Q: A tyrosine on one of the target's helices lies between loops from both chains of an antibody Fv. The target is a plant peptidylprolyl isomerase.

Target sequence: MGTPEKIEAAGKKKEDGNALFKAGKYARAAKRYEKAVKYIEYDSSFGEEEKKQAKALKVACNLNDAACKLKLKEYKQAEKLCTKVLELESRNVKALYRRAQAYIQLADLDLAEFDI

Starting Fv: VH: EVQLVESGGGLVQPGGSLRLSCAASGFTGEQLGVHWVRQAPGKGLEWVAVVFLQNGDKNYADSVKGRFTISADTSKNTAYLQMNSLRAEDTAVYYCSRLVLSGRRYRDYWGQGTLVTVSS VL: DIQMTQSPSSLSASVGDRVTITCRASQDIDNNLAWYQQKPGKAPKLLIYSADKLQSGVPSRFSGSRSGTDFTLTISSLQPEDFATYYCQQNDIENLRATFGQGTKVEIK

Structure prediction before any mutation:
């Protein structure tokens, strides 16, 4: 599969994930976003413009996957996904916000474990 | 010491301009955005605008779009609200506020407010 | 645009009463809702963030809850210092906007 075809396939999987997200099927949406990223995870051979496109798709899919993880109360995974976005775009406001939401929930879980 | 200080309020005629400043000092941790919130006399709170110092992303309430411009100077930790084509309904106390994540808990910070009066 | 419908607009209550204030969001906002208290001549003060998380230094008689798009602030036993105006606020990070409810004034009966 060539580079333009990989980028196109990633975009289509992202759109599949978006439709599932709107339907409230968050676990299935997450799997689609993760598959989208796999099409473009190895981008060393991509051209400069294609690397920009792949980066944008990785950011969008990992952000949307993090939103799925928050809905599923999988806060550790949501934090990890947001941190991956911040490694690509250190000033990404949506990633900072969603990671903060995950940290807040993880703090509650830690306190409950200590109290028991 | 953590502080937010608004300045630049005053009396101005309709159609005039003012520039508000929100100077921040003493902040640590992850900061999300700098908001402007206004309150007309005897009225409730109205969100006006936001700017994110991280990347310059911004937006406005519909009531002020095209007339107000929010900006930031990250080297001074200061946000600005440029208010043009002012109307009587813009009369309010203007607050700036920030929400900061520190130790996995939010902390909110508000300035004291600066009064803007738009009157003939 | 996300609209917040806050009710009631005002209420009268006595010290010791249980007080409930509600906000309804026009669409799903997850838990992205805060509650603020404002006393005359003062800036607003955050009470509750993320729908149900109590801010540091806020008395435990304050609590927040969520059912779908309906959000509730409860004061379990009203104290003299709780007579104030309360606002809900949602943060729409997707569109870089925020919205306040209309406010609820809590007065001495």
């Amino acid at each position: 599969m060539g580079t333009p075809e990989k980028i196109e396939a990633a975009g289509k999987k992202k759109e599949d994930g978006n439709a599932l997200f709107k339907a409230g099927k968050y676990a299935r949406a997450a799997k689609r976003y993760e598959k989208a990223v796999k099409y473009i995870e190895y981008d060393s051979s991509f051209g400069e413009e294609e690397k920009k496109q792949a980066k944008a798709l990785k950011v969008a899919c990992n952000l949307n996957d993090a939103a799925c993880k928050l809905k599923l109360k999988e806060y550790k995974q949501a934090e990890k996904l947001c941190t991956k976005v911040l490694e690509l775009e250190s000033r990404n406001v949506k990633a900072l916000y969603r990671r903060a939401q995950a940290y807040i929930q993880l703090a509650d879980l830690d306190l409950a474990e200590f109290d028991i | 010491e953590v502080q937010l200080v608004e300045s630049g309020g005053g009396l101005v005629q309709p159609g005039g301009s003012l520039r508000l400043s929100c100077a921040a000092s003493g902040f640590t941790g992850e900061q999300l955005g700098v908001h402007w919130v206004r309150q007309a006399p005897g009225k409730g709170l109205e969100w006006v605008a936001v700017v994110f110092l991280q990347n310059g992303d911004k937006n406005y309430a519909d009531s002020v779009k095209g007339r107000f411009t929010i900006s930031a100077d990250t080297s001074k930790n200061t946000a600005y609200l440029q208010m043009n084509s002012l109307r009587a309904e813009d009369t309010a106390v203007y607050y700036c506020s920030r929400l900061v994540l520190s130790g996995r808990r939010y902390r909110d910070y508000w300035g004291q407010g600066t009064l803007v009066t738009v009157s003939s | 645009d996300i609209q917040m419908t806050q009710s009631p607009s005002s209420l009268s209550a006595s010290v010791g009463d249980r007080v409930t204030i509600t906000c309804r969001a026009s669409q799903d906002i997850d838990n992205n809702l805060a509650w603020y208290q404002q006393k005359p001549g003062k800036a607003p003060k955050l009470l509750i963030y993320s729908a149900d998380k109590l801010q540091s230094g806020v008395p435990s008689r304050f609590s927040g809850s969520r059912s779908g798009t309906d959000f509730t602030l409860t004061i379990s036993s009203l104290q003299p210092e709780d007579f104030a105006t309360y606002y809900c606020q949602q943060n729409d990070i997707e569109n870089l906007r925020a919205t306040f409810g209309q406010g609820t004034k809590v007065e001495i009966k």

How should I read the mutations?

A: All structures and binding effects here come from computation, not laboratory measurement. HC and LC mark the antibody's heavy and light chains, each numbered sequentially; other residues, like that tyrosine, Tyr97, are the target's. Each candidate is compared with the parent, the best design so far.

Q: Is the candidate with HC phenylalanine 52 to isoleucine and LC glutamate 94 to lysine a poorer binder?

A: Yes, far poorer by prediction. In the parent, HC Phe52 in CDR-H2 rests on Val93, and LC Glu94 in CDR-L3 forms salt bridges with Lys94 and Arg98. The candidate has no reliable pose, and the two mutations' effects cannot be separated.

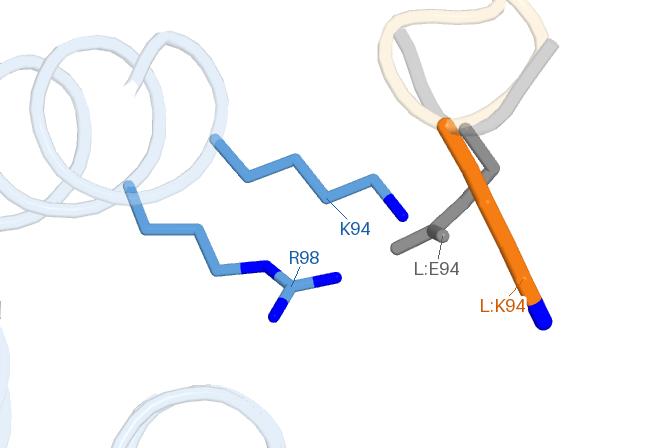
LC glutamate 94 to lysine, overlaid on the parent's pose near Lys94 and Arg98, with the old side chain gray, the new orange and the target blue. These views use one predicted model apiece and draw its polar contacts as dashes; the description keeps to bonds found in a majority of the models.

Q: Does HC leucine 101 to serine improve binding?

A: No, predicted binding is worse. The CDR-H3 leucine packs against Ala100, which serine hardly reaches. A small polar group probably leaves this nonpolar patch uncovered.

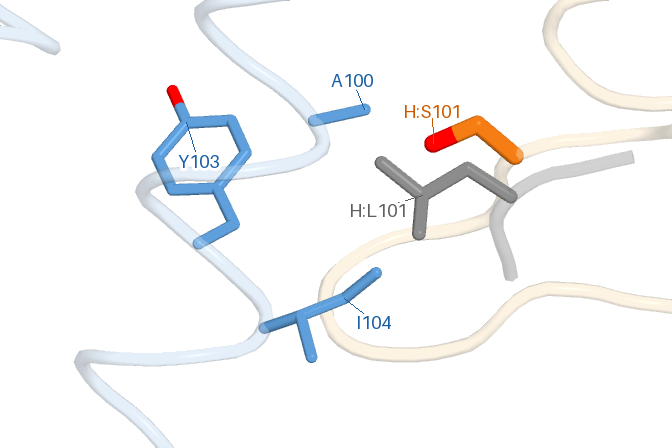
HC leucine 101 to serine, with Ala100, Tyr103 and Ile104.

Q: Which binds more strongly, the parent or LC asparagine 32 to glutamine plus LC isoleucine 93 to aspartate?

A: The parent, by a wide predicted margin. Its LC Asn32 in CDR-L1 hydrogen-bonds to Tyr97 and Gln101, while LC Ile93 lies against Tyr97. The candidate finds no dependable pose. A longer amide could misplace those bonds, or a charge could sit badly against the ring.

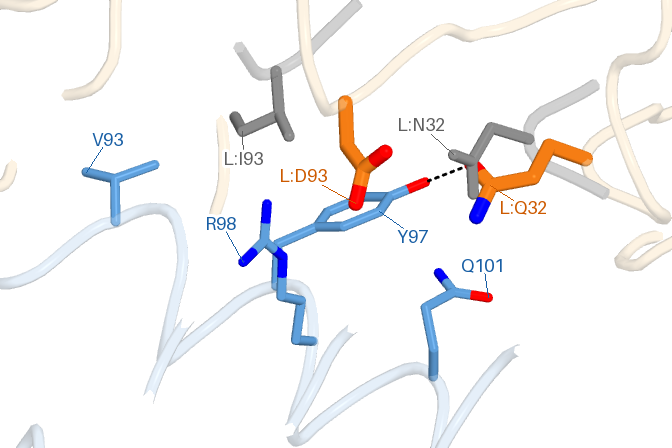
LC asparagine 32 to glutamine and isoleucine 93 to aspartate, with Tyr97 and Gln101.

Q: Does HC leucine 101 to asparagine make a poorer binder?

A: Yes, a much poorer one in the model, with no trustworthy pose. Asparagine is near leucine's size, which suggests that the spot over Ala100 needs nonpolar character as well as bulk.

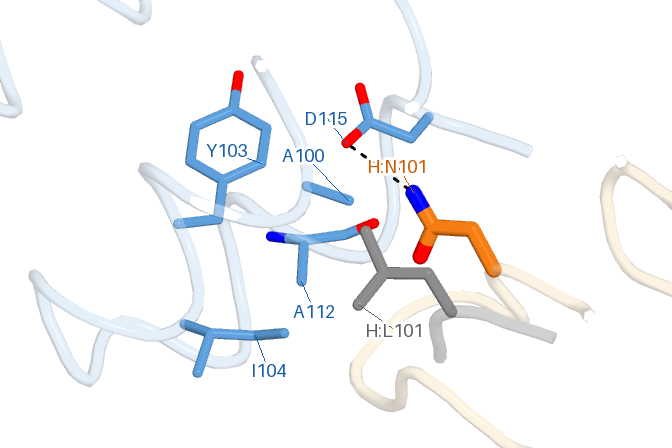
HC leucine 101 to asparagine, with Ala100, Tyr103 and Ile104.

Q: Does HC glutamate 30 to aspartate help binding?

A: No, computed binding stays about the same. Both acids form a salt bridge from CDR-H1 to Arg99, so the shorter reach seems sufficient.

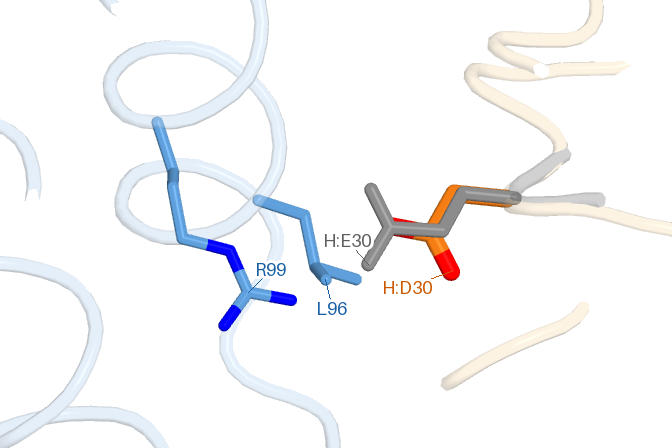
HC glutamate 30 to aspartate, with Leu96 and Arg99.

Q: How does HC leucine 101 to phenylalanine rank against the parent?

A: The candidate is predicted to be stronger and becomes the parent. Where leucine met only Ala100, the ring also reaches Tyr103 and Ile104, though HC Tyr106 loses its own contact with Ala100. Wider coverage of this hydrophobic helix face likely explains the gain.

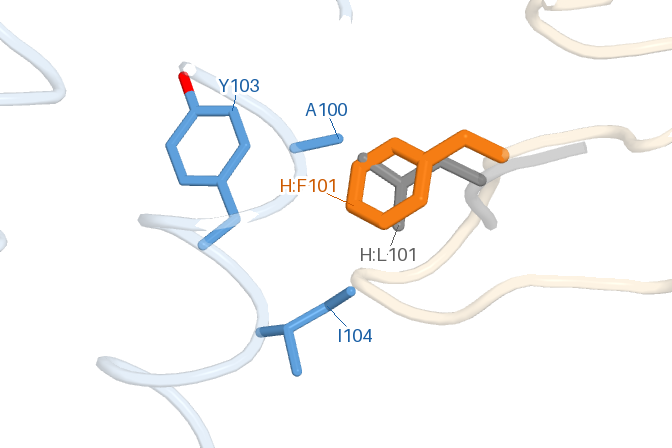
HC leucine 101 to phenylalanine, with Ala100, Tyr103 and Ile104.

Q: Is LC isoleucine 93 to valine a poorer binder?

A: No, it is predicted to be equivalent, so isoleucine stays. Valine still leans on Tyr97, although LC Asn32 stops packing there. A smaller branched hydrocarbon apparently suffices.

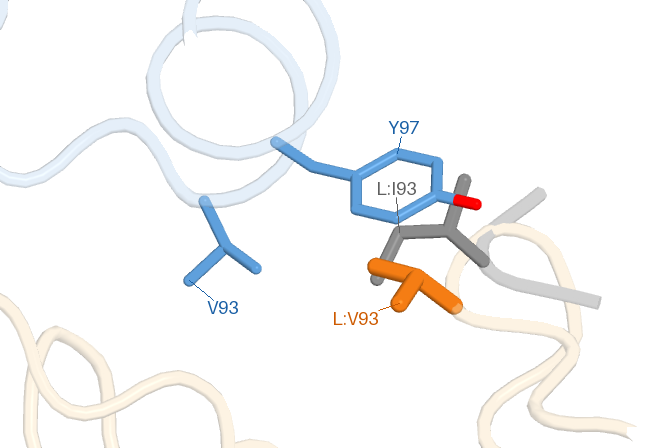
LC isoleucine 93 to valine, with Val93 and Tyr97.

Q: Does HC aspartate 57 to serine raise binding?

A: No, the prediction hardly moves. Neither side chain makes a lasting target contact from this CDR-H2 position.

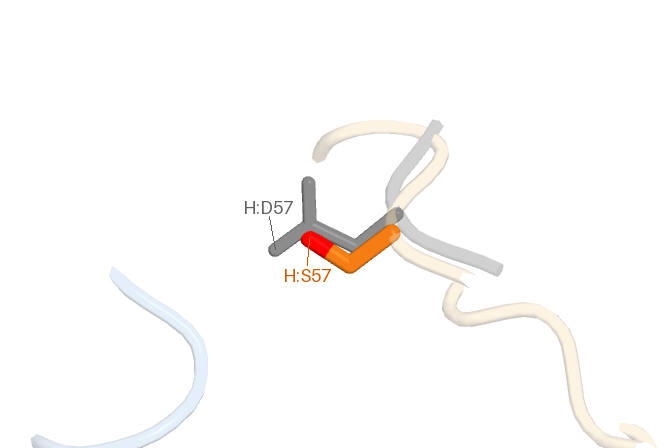
HC aspartate 57 to serine, with no target residue near enough to show.

Q: Which is stronger, HC tyrosine 106 to asparagine or the parent?

A: The parent is computed to bind far more strongly. Its CDR-H3 tyrosine sits against Ile104, whereas the candidate cannot be placed with confidence. A short polar amide is probably a poor partner for that hydrocarbon side chain.

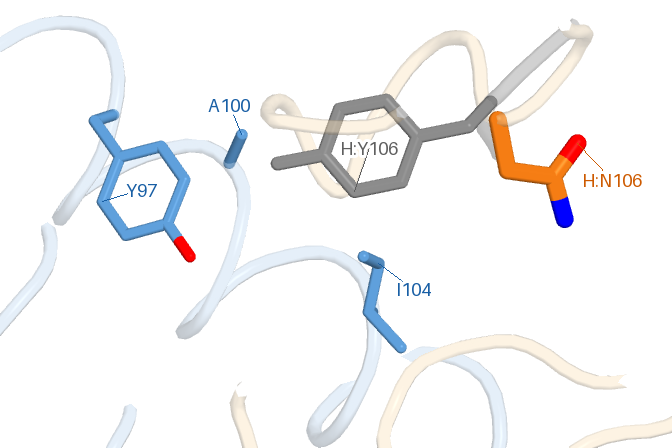
HC tyrosine 106 to asparagine, overlaid on the parent's pose, with Tyr97, Ala100 and Ile104.

Q: Do HC arginine 104 to tyrosine and HC tyrosine 106 to leucine together give a poorer binder?

A: Yes, the predicted drop is large. HC Tyr104 keeps the arginine's packing on Tyr103 and Ala107 but lacks its charge, and HC Leu106 has no steady hold on Ile104. Either change, or their combination, could be responsible.

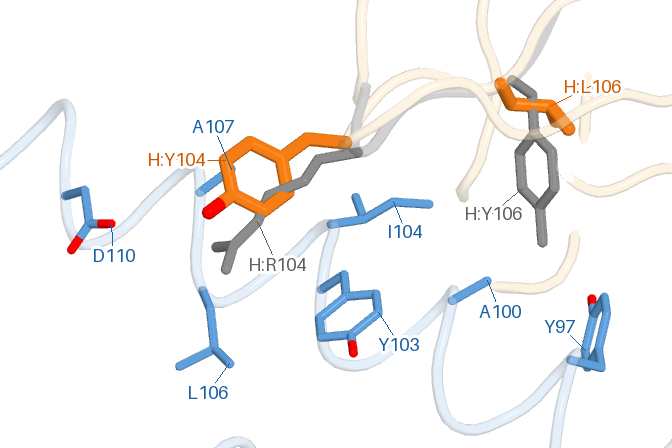
HC arginine 104 to tyrosine and tyrosine 106 to leucine, with Tyr103, Ile104 and Ala107.

Q: Does LC glutamate 94 to arginine improve binding?

A: No, modelled binding is about level, so glutamate stays. The salt bridges to Lys94 and Arg98 vanish, and arginine sits near the like-charged Lys71. New contacts may compensate: HC Asn55 meets Val93, and LC Asn91 gains a backbone hydrogen bond with Tyr97. A positive charge here therefore need not explain the earlier lysine candidate's loss.

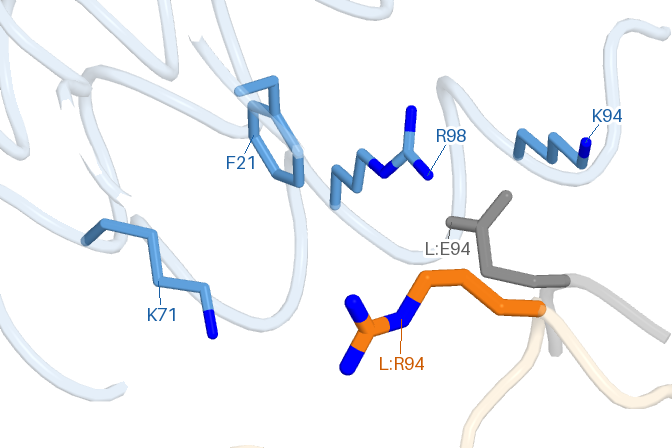
LC glutamate 94 to arginine, with Lys71, Lys94 and Arg98.

Q: How does HC tyrosine 106 to leucine alone rank against the parent?

A: They look equivalent in the prediction, and the parent stays. Leucine only grazes Ile104, and LC Asn32 loses its hydrogen bond and packing with Tyr97. Since this is tolerated, the earlier pair's drop probably involves replacing HC Arg104.

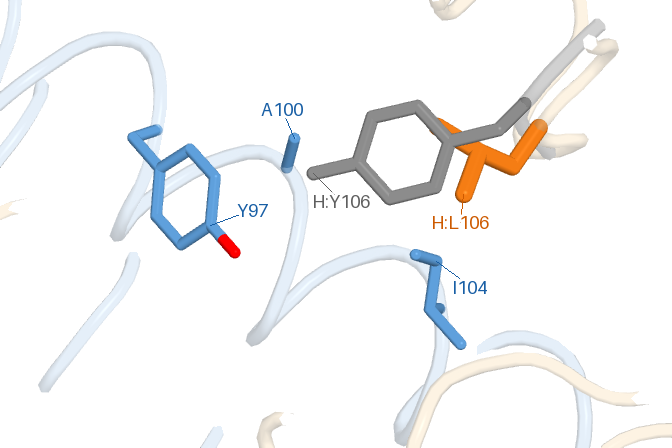
HC tyrosine 106 to leucine, with Tyr97, Ala100 and Ile104.

Q: Is HC tyrosine 106 to leucine with LC asparagine 95 to serine a poorer binder?

A: No, it is a better one by prediction, and both mutations carry forward. Leucine now packs on Ile104. HC Leu32 and HC Phe52 gain contact with Tyr97, and HC Asn55 with Val93, while LC Asn32 again lets go of Tyr97. Leucine alone was neutral, so the serine appears to matter, at least in this pairing. Neither residue at LC 95 steadily touches the target, so the effect may come through CDR-L3's shape.

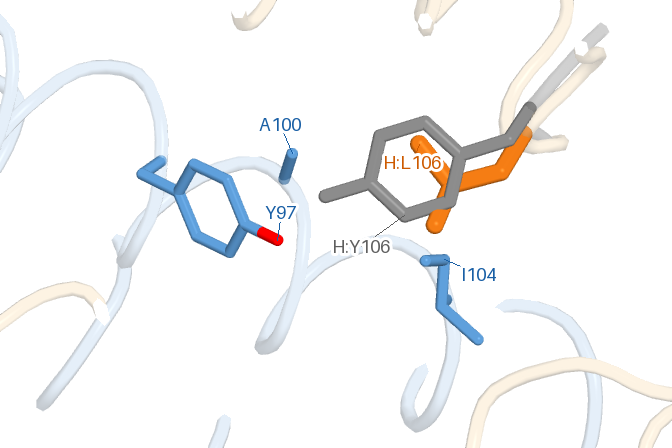
HC tyrosine 106 to leucine in the paired candidate, with Tyr97, Ala100 and Ile104.

Q: Does LC asparagine 91 to phenylalanine strengthen binding?

A: Yes, predicted binding goes up, making this the parent. The CDR-L3 asparagine only brushes Tyr97, while phenylalanine packs against it. The ring plausibly buries more of the tyrosine's surface.

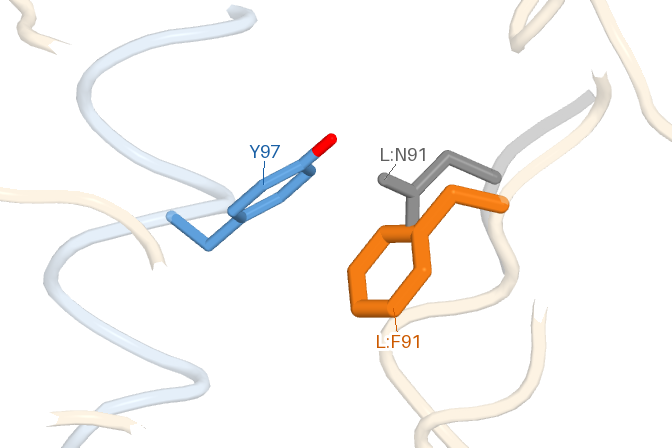
LC asparagine 91 to phenylalanine, with Tyr97.

Q: Which is stronger, the parent or HC glutamate 30 to leucine with LC asparagine 32 to serine?

A: Neither; they are modelled as equivalent, and the parent stays. HC Glu30 by now lies against Leu96, and leucine does likewise, though HC Leu32 loses that contact. Serine keeps the asparagine's hydrogen bond to Gln101, so both roles seem preserved.

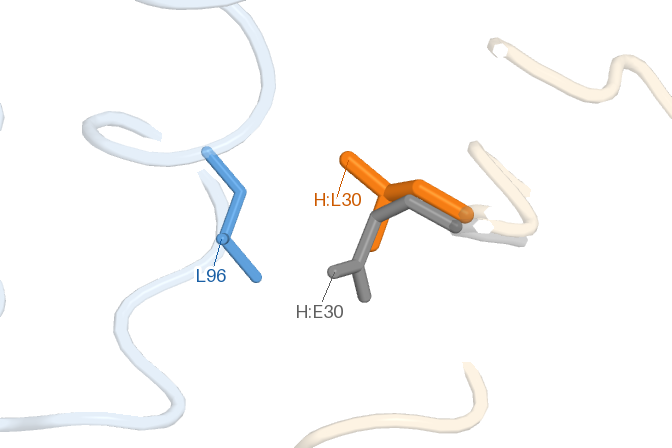
HC glutamate 30 to leucine, with Leu96.

Q: Is HC aspartate 57 to asparagine a poorer binder?

A: No, it is expected to bind about equally and is not kept. Asparagine packs on Val93, which aspartate only skims, but the added contact brings no evident gain.

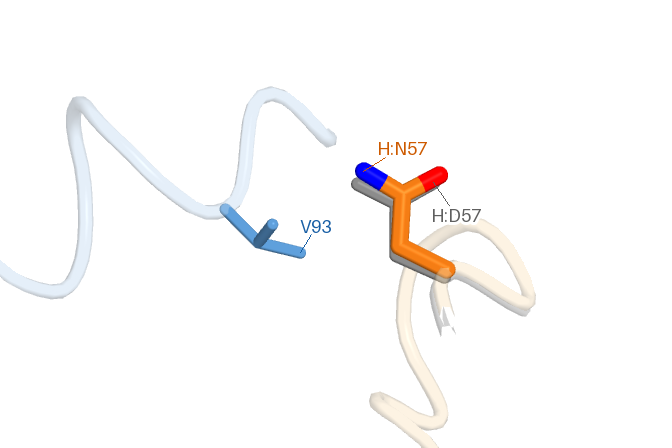
HC aspartate 57 to asparagine, with Val93.

Q: Which design is best overall?

A: The one with HC Phe101, HC Leu106, LC Phe91 and LC Ser95. It is predicted to bind far better than the start, with a confidently modelled interface.

Final sequence: VH: EVQLVESGGGLVQPGGSLRLSCAASGFTGEQLGVHWVRQAPGKGLEWVAVVFLQNGDKNYADSVKGRFTISADTSKNTAYLQMNSLRAEDTAVYYCSRLVFSGRRLRDYWGQGTLVTVSS VL: DIQMTQSPSSLSASVGDRVTITCRASQDIDNNLAWYQQKPGKAPKLLIYSADKLQSGVPSRFSGSRSGTDFTLTISSLQPEDFATYYCQQFDIESLRATFGQGTKVEIK

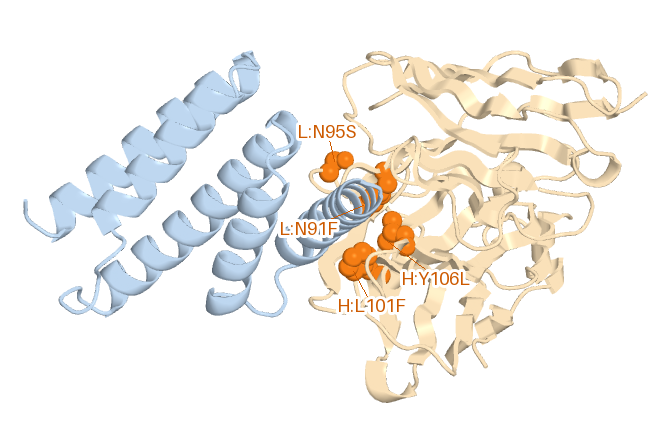
The final complex, with the target pale blue, the binder pale orange and side chains that differ from the start as orange spheres.

Q: What does this target want from a binder?

A: The predictions favor nonpolar coverage of the helical surface from Val93 to Ile104. That means an aromatic ring at HC 101 across Ala100, Tyr103 and Ile104, and another at LC 91 against Tyr97, alongside HC Leu32, HC Phe52 and isoleucine or valine at LC 93. HC 106 takes tyrosine or leucine against Ile104, with leucine favored when paired with LC Ser95.

Polar contacts surround this core in the final model: LC Asn32 with Gln101, HC Arg104 with Asp110, LC Asp28 with Lys71, LC Lys53 with Asp108, and LC Glu94 with Lys94 and Arg98. Not all look essential, since LC 94 tolerates arginine. HC 30 and HC 57 also accept substitutions.

The predictions argue against small polar residues at HC 101 and asparagine at HC 106. With less certainty, because they appear only in paired mutations, they also warn against replacing HC Arg104, shrinking HC Phe52, lengthening LC Asn32 or putting an acid at LC 93.